# Recognizing a PIN domain surface with a helical minibinder

A surface that mixes hydrocarbon, charge and exposed backbone poses an awkward problem: a partner must cover the greasy parts without stranding polar groups away from water. The target here, a PIN domain-containing protein from Alphaproteobacteria, presented such a surface to a 93-residue minibinder. All structures and binding outcomes described here came from computation rather than measurement.

Target sequence: MRHLLLDTHAWAWSMTADIRLSATAIAAIEQAETVSISAISLFEIGQKVRFGKWPEMAPFLDQLIPLAKEQGGRLLEVSLETSLLAATLAWDHRDPFDRIIAATAITRGLQLISTDSGFAALAVMQKWPGLVW

Starting binder: SKTREEQKEEMIEEYEEMKEEGLLPTLMKAPKMRELIEIAKENGLKGVDEEDPEGFDIEKFIDFLGEDDELFEELYEFMRRAARLFLFWKGRQ

Co-folded model of the target and the binder:
């Protein structure tokens, strides 16, 4: 059975039934034993809405936590270990949100649902659980 | 393989299931749904207010959009995806 972590966009698209969430991703979610979301994704959505970069998510802002719970998602805090790993990963990728997401996948043993091919470079790491899309 | 009428019946059933599960507010917030509702409102359709989910006439909405093959397909694909995601997630609780 799969244990999944959604990246921020995959989660947002699952909340809105957006066509950009791939058929493979939907099938993986349906078959998964657990589906997790990082607390950092709440911050990312909130920040992007506040900056005017993601206006379509504005109606969901006050409901992110309740919606995740109603959708059966596991909301994960960012641990001390994950925070430090995100900072030090030998991965040439600058986005701090993506680095925290990758570190969460590694420390929690979760397969990542993401359309961002940049995560594919992590496949060289023995502890990388995998990328699904 | 499915006829247009079968697809409509499926959408109504999915809509009613989401209503029973308290998911209509989520459905009405979705960008695709809001887009299609705006099209219907711009063409004068009554009873399709996203701020009144209980008064929303889903059958009238489907029938109106079904006058345009592309809009019907957009609604059908969206409703199928919404039902898969929203009802599945609710059932995991």
């Amino acid at each position: 059975m799969r244990h999944l972590l959604l990246d921020t966009h995959a989660w947002a698209w699952s909340m809105t039934a957006d066509i950009r969430l791939s058929a493979t991703a939907i099938a993986a979610i349906e078959q998964a034993e657990t589906v997790s979301i990082s607390a950092i994704s709440l911050f990312e959505i909130g920040q992007k809405v506040r900056f005017g970069k993601w206006p379509e998510m504005a109606p969901f802002l006050d409901q992110l936590i309740p919606l995740a719970k109603e959708q059966g998602g596991r909301l994960l805090e960012v641990s001390l270990e994950t925070s430090l790993l995100a900072a030090t990963l030998a991965w040439d990728h600058r986005d701090p949100f993506d680095r925290i997401i990758a570190a969460t996948a590694i420390t929690r043993g979760l397969q990542l649902i993401s359309t961002d091919s940049g995560f594919a470079a992590l496949a060289v790491m023995q502890k990388w659980p995998g990328l699904v899309w | 393989s499915k006829t247009r009428e079968e697809q409509k019946e499926e959408m109504i059933e999915e809509y009613e299931e989401m209503k029973e599960e308290g998911l209509l507010p989520t459905l009405m917030k979705a960008p695709k749904m809001r887009e299609l509702i705006e099209i219907a409102k711009e063409n004068g359709l009554k009873g399709v207010d996203e701020e009144d989910p209980e008064g929303f006439d889903i059958e009238k909405f489907i029938d109106f959009l079904g006058e345009d093959d592309e809009l019907f397909e957009e609604l059908y694909e969206f409703m199928r995806r919404a039902a898969r995601l929203f009802l599945f997630w609710k059932g995991r609780q």

At the start, binder helix 5 lay along the target's M15 to E33 stretch, with W89 reaching L6, I29, V35 and Q71 of the target. Binder residues 29 to 31 touched the target's T16, E56, P59 and F60. Each mutant was built on, and compared with, the incumbent, the best design so far. All edits were to the binder.

## Helix 2 and the margins of the site

The first mutant combined K29I, A30G and F78Q and was expected to hurt binding. In helix 2, the isoleucine kept the lysine's contact with target F60 but lost P59. The loop glycine hardly reached target T16, and binder P31 slipped off target E56. In helix 5, Q78 traded packing on target A17 for a hydrogen bond to its backbone. Thinner packing may explain the loss, though no edit was isolated.

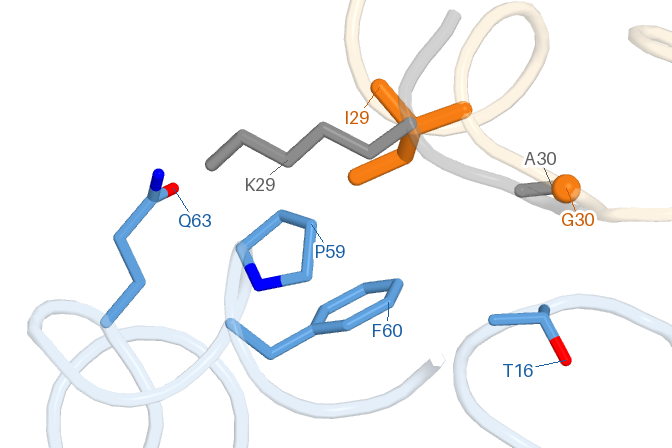
K29I and A30G near target T16, P59 and F60, with old side chains gray, new ones orange and target residues blue. Each close-up shows one of several predicted models, with close polar atoms joined by dashes; only those that persist from model to model count as bonds in the text.

K90F, late in helix 5, was expected to make little difference. The lysine had no lasting contact, whereas the ring lay against target L67, E70 and Q71. Binder L85 gained target S14 and W89 hydrogen-bonded to target Q71, but binder F88 left target I29, perhaps offsetting the gains.

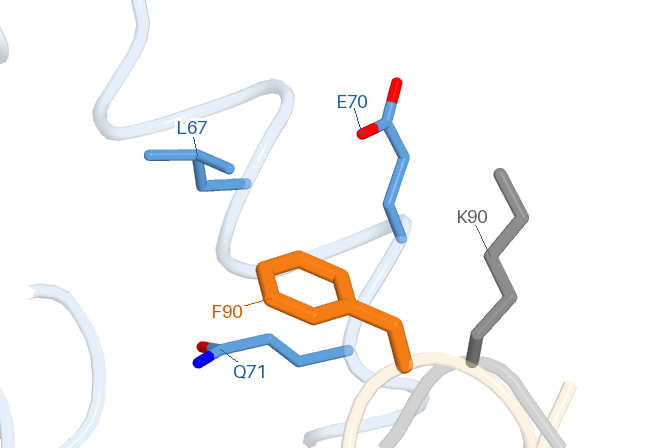
K90F with target L67, E70 and Q71.

Together, K29F, F86M and K90Q were expected to hurt. F29 still covered target P59 and F60, and Q90 only grazed target E70 and Q71. In helix 5, the ring of F86 had spanned target M15, T16 and A17, but methionine held only T16, while binder W89 lost target I29. Removing the ring was a plausible, unproven cause.

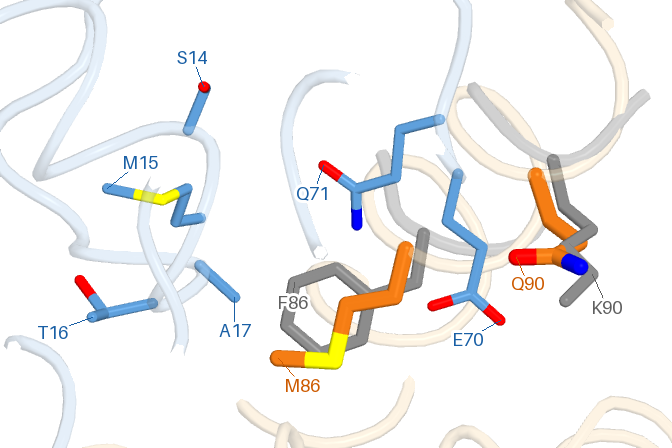
F86M and K90Q with target M15, T16, A17, E70 and Q71.

Predicted binding hardly moved with K2T, Q7K and E14L. These positions, in the opening loop and helix 1, had no steady contact with the target before or after.

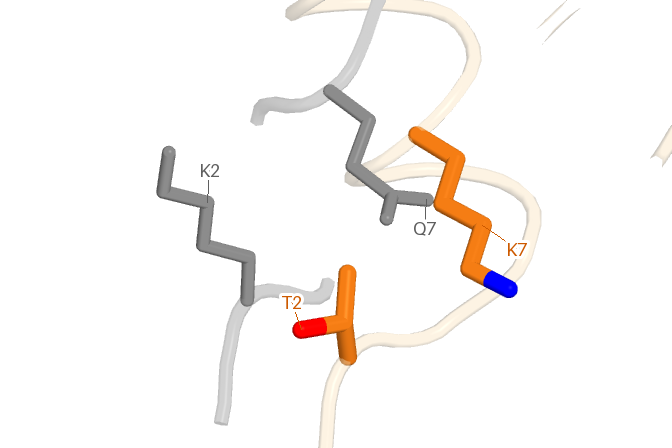
K2T and Q7K, with no target residue near enough to draw.

## The middle of helix 5

P31D, R81Y and L85G were expected to hurt severely. No reliable pose emerged, so only the old contacts offered clues. P31, in helix 3, had rested on target T16 and E56. R81 had hydrogen-bonded to the backbone of target A17 and packed on A17, I19 and I26, while L85 covered target A17, L21 and I26. Glycine would uncover that hydrophobic patch and also favors helices poorly, though all three edits could have contributed.

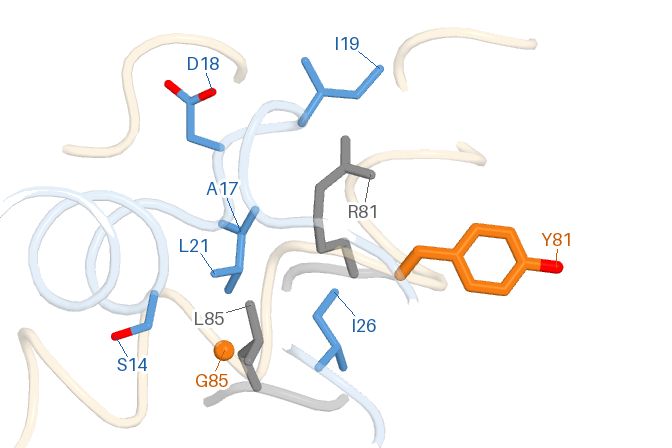
R81Y and L85G laid onto the earlier pose, near target A17, I19, L21 and I26.

On its own, R81A was expected to hurt. Alanine barely reached target A17, giving up the backbone hydrogen bond and the packing on I19 and I26. Binder L85 gained target S14, but A30 lost target T16 and W89 lost target I29 and V35. Arginine apparently served twice over, with a greasy stem and a hydrogen-donating tip.

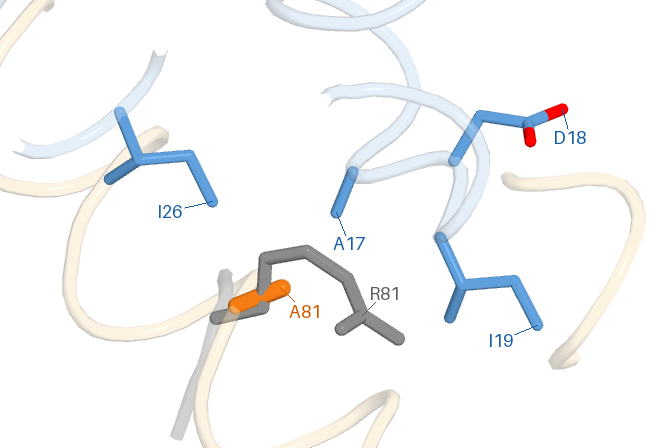
R81A with target A17, D18, I19 and I26.

A mutant carrying R81K, L85M and F88W was expected neither to help nor to hurt. Lysine packed on target A17 and I26 and bonded to the backbone of D18, I19 and L21. M85 kept target L21 and I26, exchanging A17 for S14. W88 added target V35 to the old ring's I29 and E30, as binder W89 shifted from I29 and V35 to target W11. Each substitute preserved its predecessor's chemical character, probably explaining the tolerance.

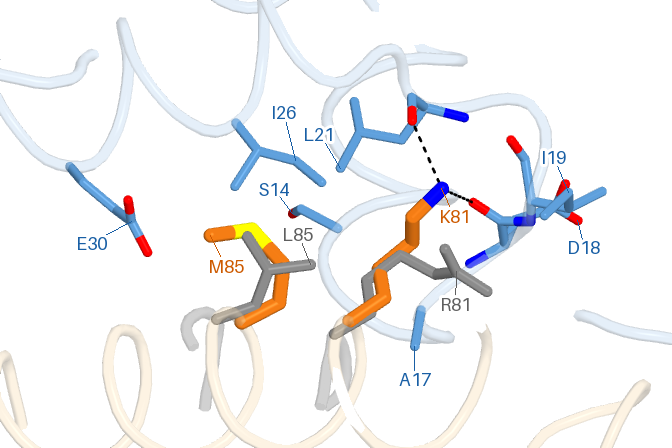
R81K and L85M with target S14, A17, D18, I19, L21 and I26.

Heavy damage to binding was expected from F78L, R81A and R84A, and the complex could not be modelled confidently. Beyond truncating R81, these edits removed the F78 ring from target A17 and the R84 salt bridge to target E30. Since R81A alone had cost less, one or both companions probably deepened the loss.

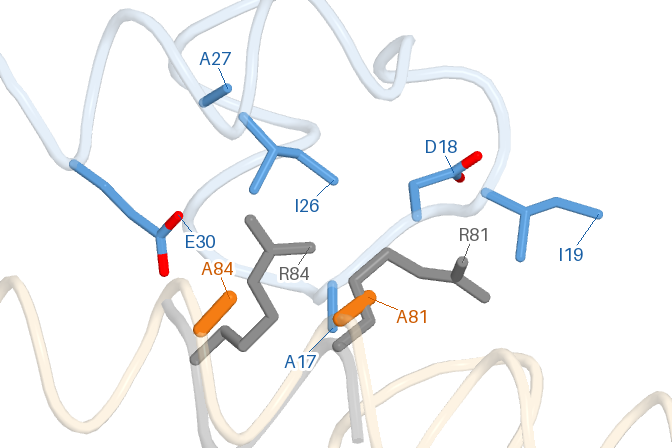
R81A and R84A with target A17, I19, I26 and E30.

## Binder positions 29 and 86

K29M left expected binding about where it was. Methionine lay on target P59 and F60 just as lysine had, suggesting that the hydrocarbon chain made this contact and the charge was dispensable.

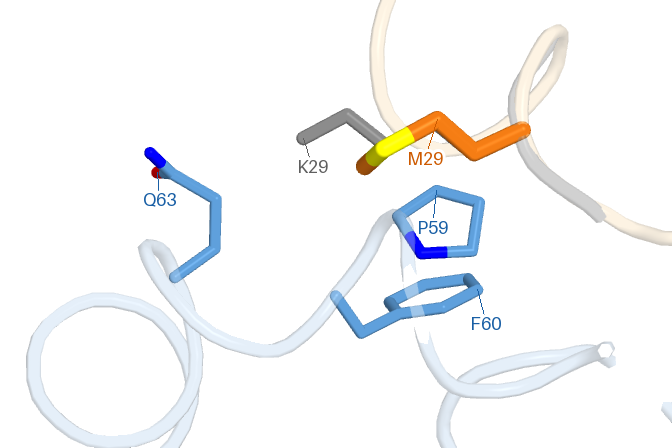
K29M with target P59, F60 and Q63.

F86Y was expected to help, and this mutant became the incumbent. The ring stayed on target M15 and A17, lost T16, and gained a hydrogen bond to the M15 backbone. Tyrosine adds only a hydroxyl to phenylalanine, so the benefit likely came from satisfying a backbone group beside an existing hydrophobic contact.

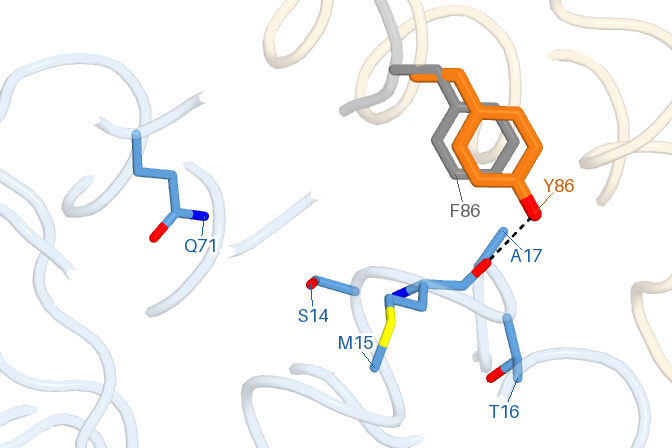
F86Y with target S14, M15, T16 and A17.

With Y86 in place, K29R was expected to have little effect. Arginine kept target P59 and F60, added Q63 and hydrogen-bonded to the P59 backbone. At this edge, such a bond may merely have replaced one to water, and K29 stayed.

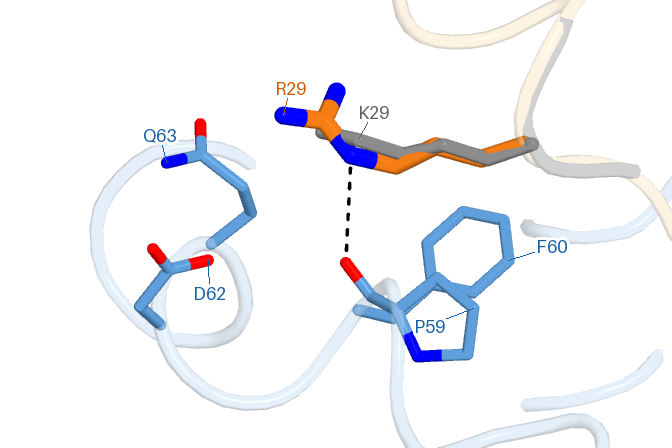
K29R with target P59, F60 and Q63.

## Helix 5 and the binder's tail

The combination of L23A, F88M and K90P was expected to help, and all three edits were carried forward. Position 23, in helix 2, remained out of contact. M88 only brushed target E30, where phenylalanine had packed on I29 and E30, but P90 reached target A32, E33 and V35. Binder W89 gained target I37 and G73, and binder T26 met target L67. Meanwhile, R92 lost its bond to target E33 and Q93 left target E70. Proline disrupts helices and may have reshaped the tail, but the credit could not be divided.

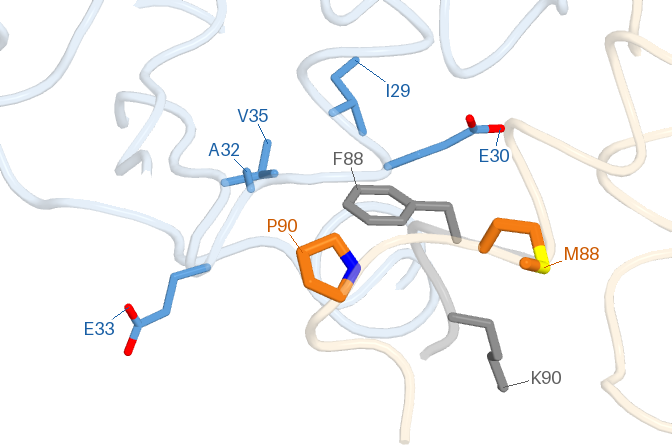
K90P and F88M near target I29, E30, A32, E33 and V35, with the old binder laid onto the new pose.

A82D, R84M and Y86F were expected to hurt badly, leaving no dependable pose. The mutant gave up the salt bridge to target E30 and the hydroxyl that bonded to target M15. It also put a carboxylate where a small alanine had grazed target A17, close to the acidic D18. The starting design had accommodated F86, so reversion alone seemed an insufficient explanation.

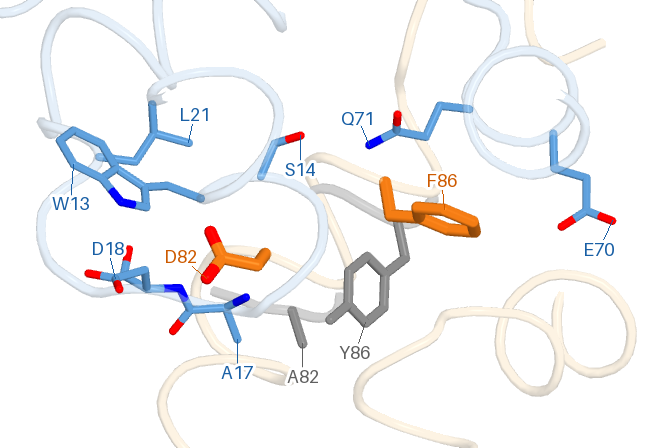
Y86F and A82D with target S14, A17, D18 and L21.

For E50D, E77F and W89Y, the expected harm was large, and no convincing pose was found. Neither E50, in a loop, nor E77, in helix 5, had steadily touched the target. W89 had nestled among target L6, I29, V35, I37, Q71 and G73, making the smaller, more polar tyrosine the leading suspect, although effects on the binder's fold remained possible.

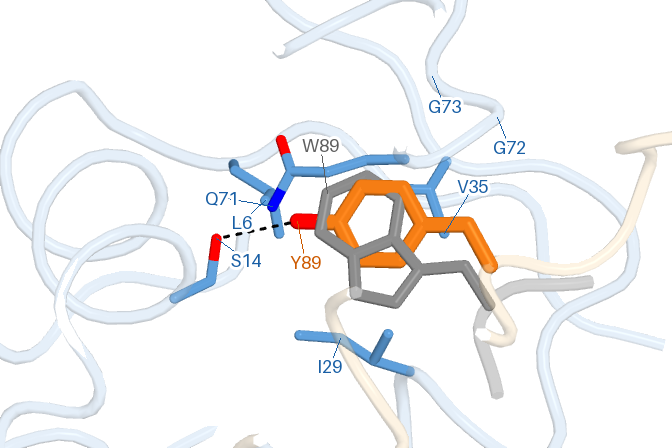
W89Y with target L6, I29, V35, Q71 and G73.

E50P, M79I and G91R were expected to help and passed into the incumbent. None of the new residues held a steady target contact, and G91 had only skimmed target G72. Nearby, binder M88 settled on target I29, and R92 bonded to the backbone of target I29 and A32. Binder W89 lost target L6 and I37, and T26 lost target L67. The contacts did not clearly explain the gain, which may have reflected the binder's own conformation.

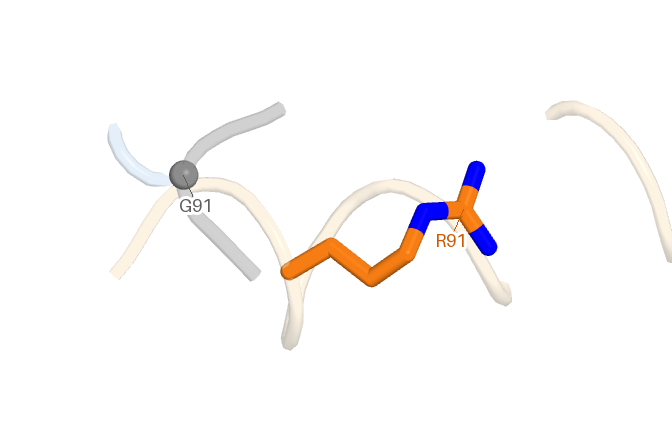
G91R, with the old binder laid onto the new pose and no target residue near enough to draw.

R81W, M88K and Q93Y were expected to hurt greatly. Tryptophan still packed around target A17 and I19, but bonded to the D18 backbone instead of L21. K88 abandoned target I29 and E30, and the terminal Y93 replaced hydrogen bonds to the target K69 and E70 backbone with packing. Binder W89 gained target L6 and S14, yet L85, Y86 and R92 each lost contact, with target L21, M15 and I29 respectively. The helix seemed less well seated, with no single edit clearly responsible.

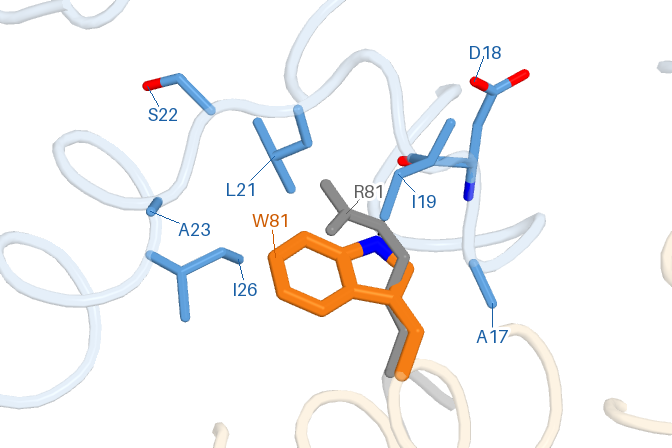
R81W with target A17, D18, I19, L21 and I26.

## What the site asked of a binder

The best design carried L23A, E50P, M79I, F86Y, F88M, K90P and G91R. It was predicted to bind far better than the start, with a confidently modelled interface.

Final binder: SKTREEQKEEMIEEYEEMKEEGALPTLMKAPKMRELIEIAKENGLKGVDPEDPEGFDIEKFIDFLGEDDELFEELYEFIRRAARLYLMWPRRQ

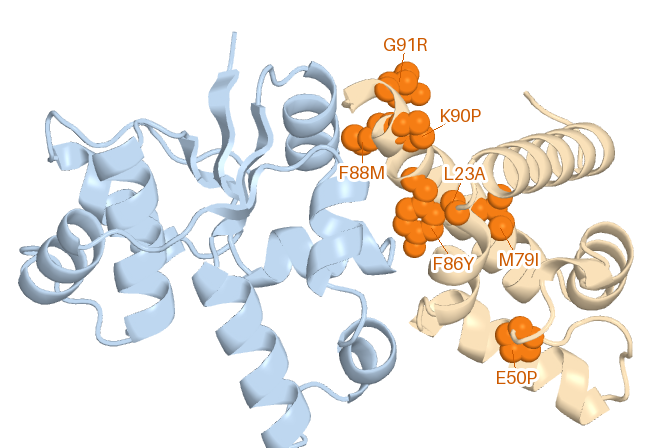
The final complex, with the target pale blue, the binder pale orange and side chains that differ from the start as orange spheres.

The predictions favored an interface carried by binder helix 5. Position 81 suited a long, flexible donor, arginine or possibly lysine, beside the target's A17 to L21 loop. Position 85 suited a hydrophobic chain over target L21 and I26, and position 86 a tyrosine reaching the target M15 backbone. The best design also kept F78 on target A17, R84 paired with target E30, M88 on target I29 and W89 on target Q71, while R92 and Q93 bonded to target backbone. Binder position 29 accepted lysine, methionine or arginine over target P59 and F60.

The clearest thing to avoid was truncating binder R81. On weaker evidence from combined edits, the predictions also disfavored an aromatic at 81, an acid at 82, loss of the charge at 84, glycine at 85, lysine at 88 and a smaller ring at 89.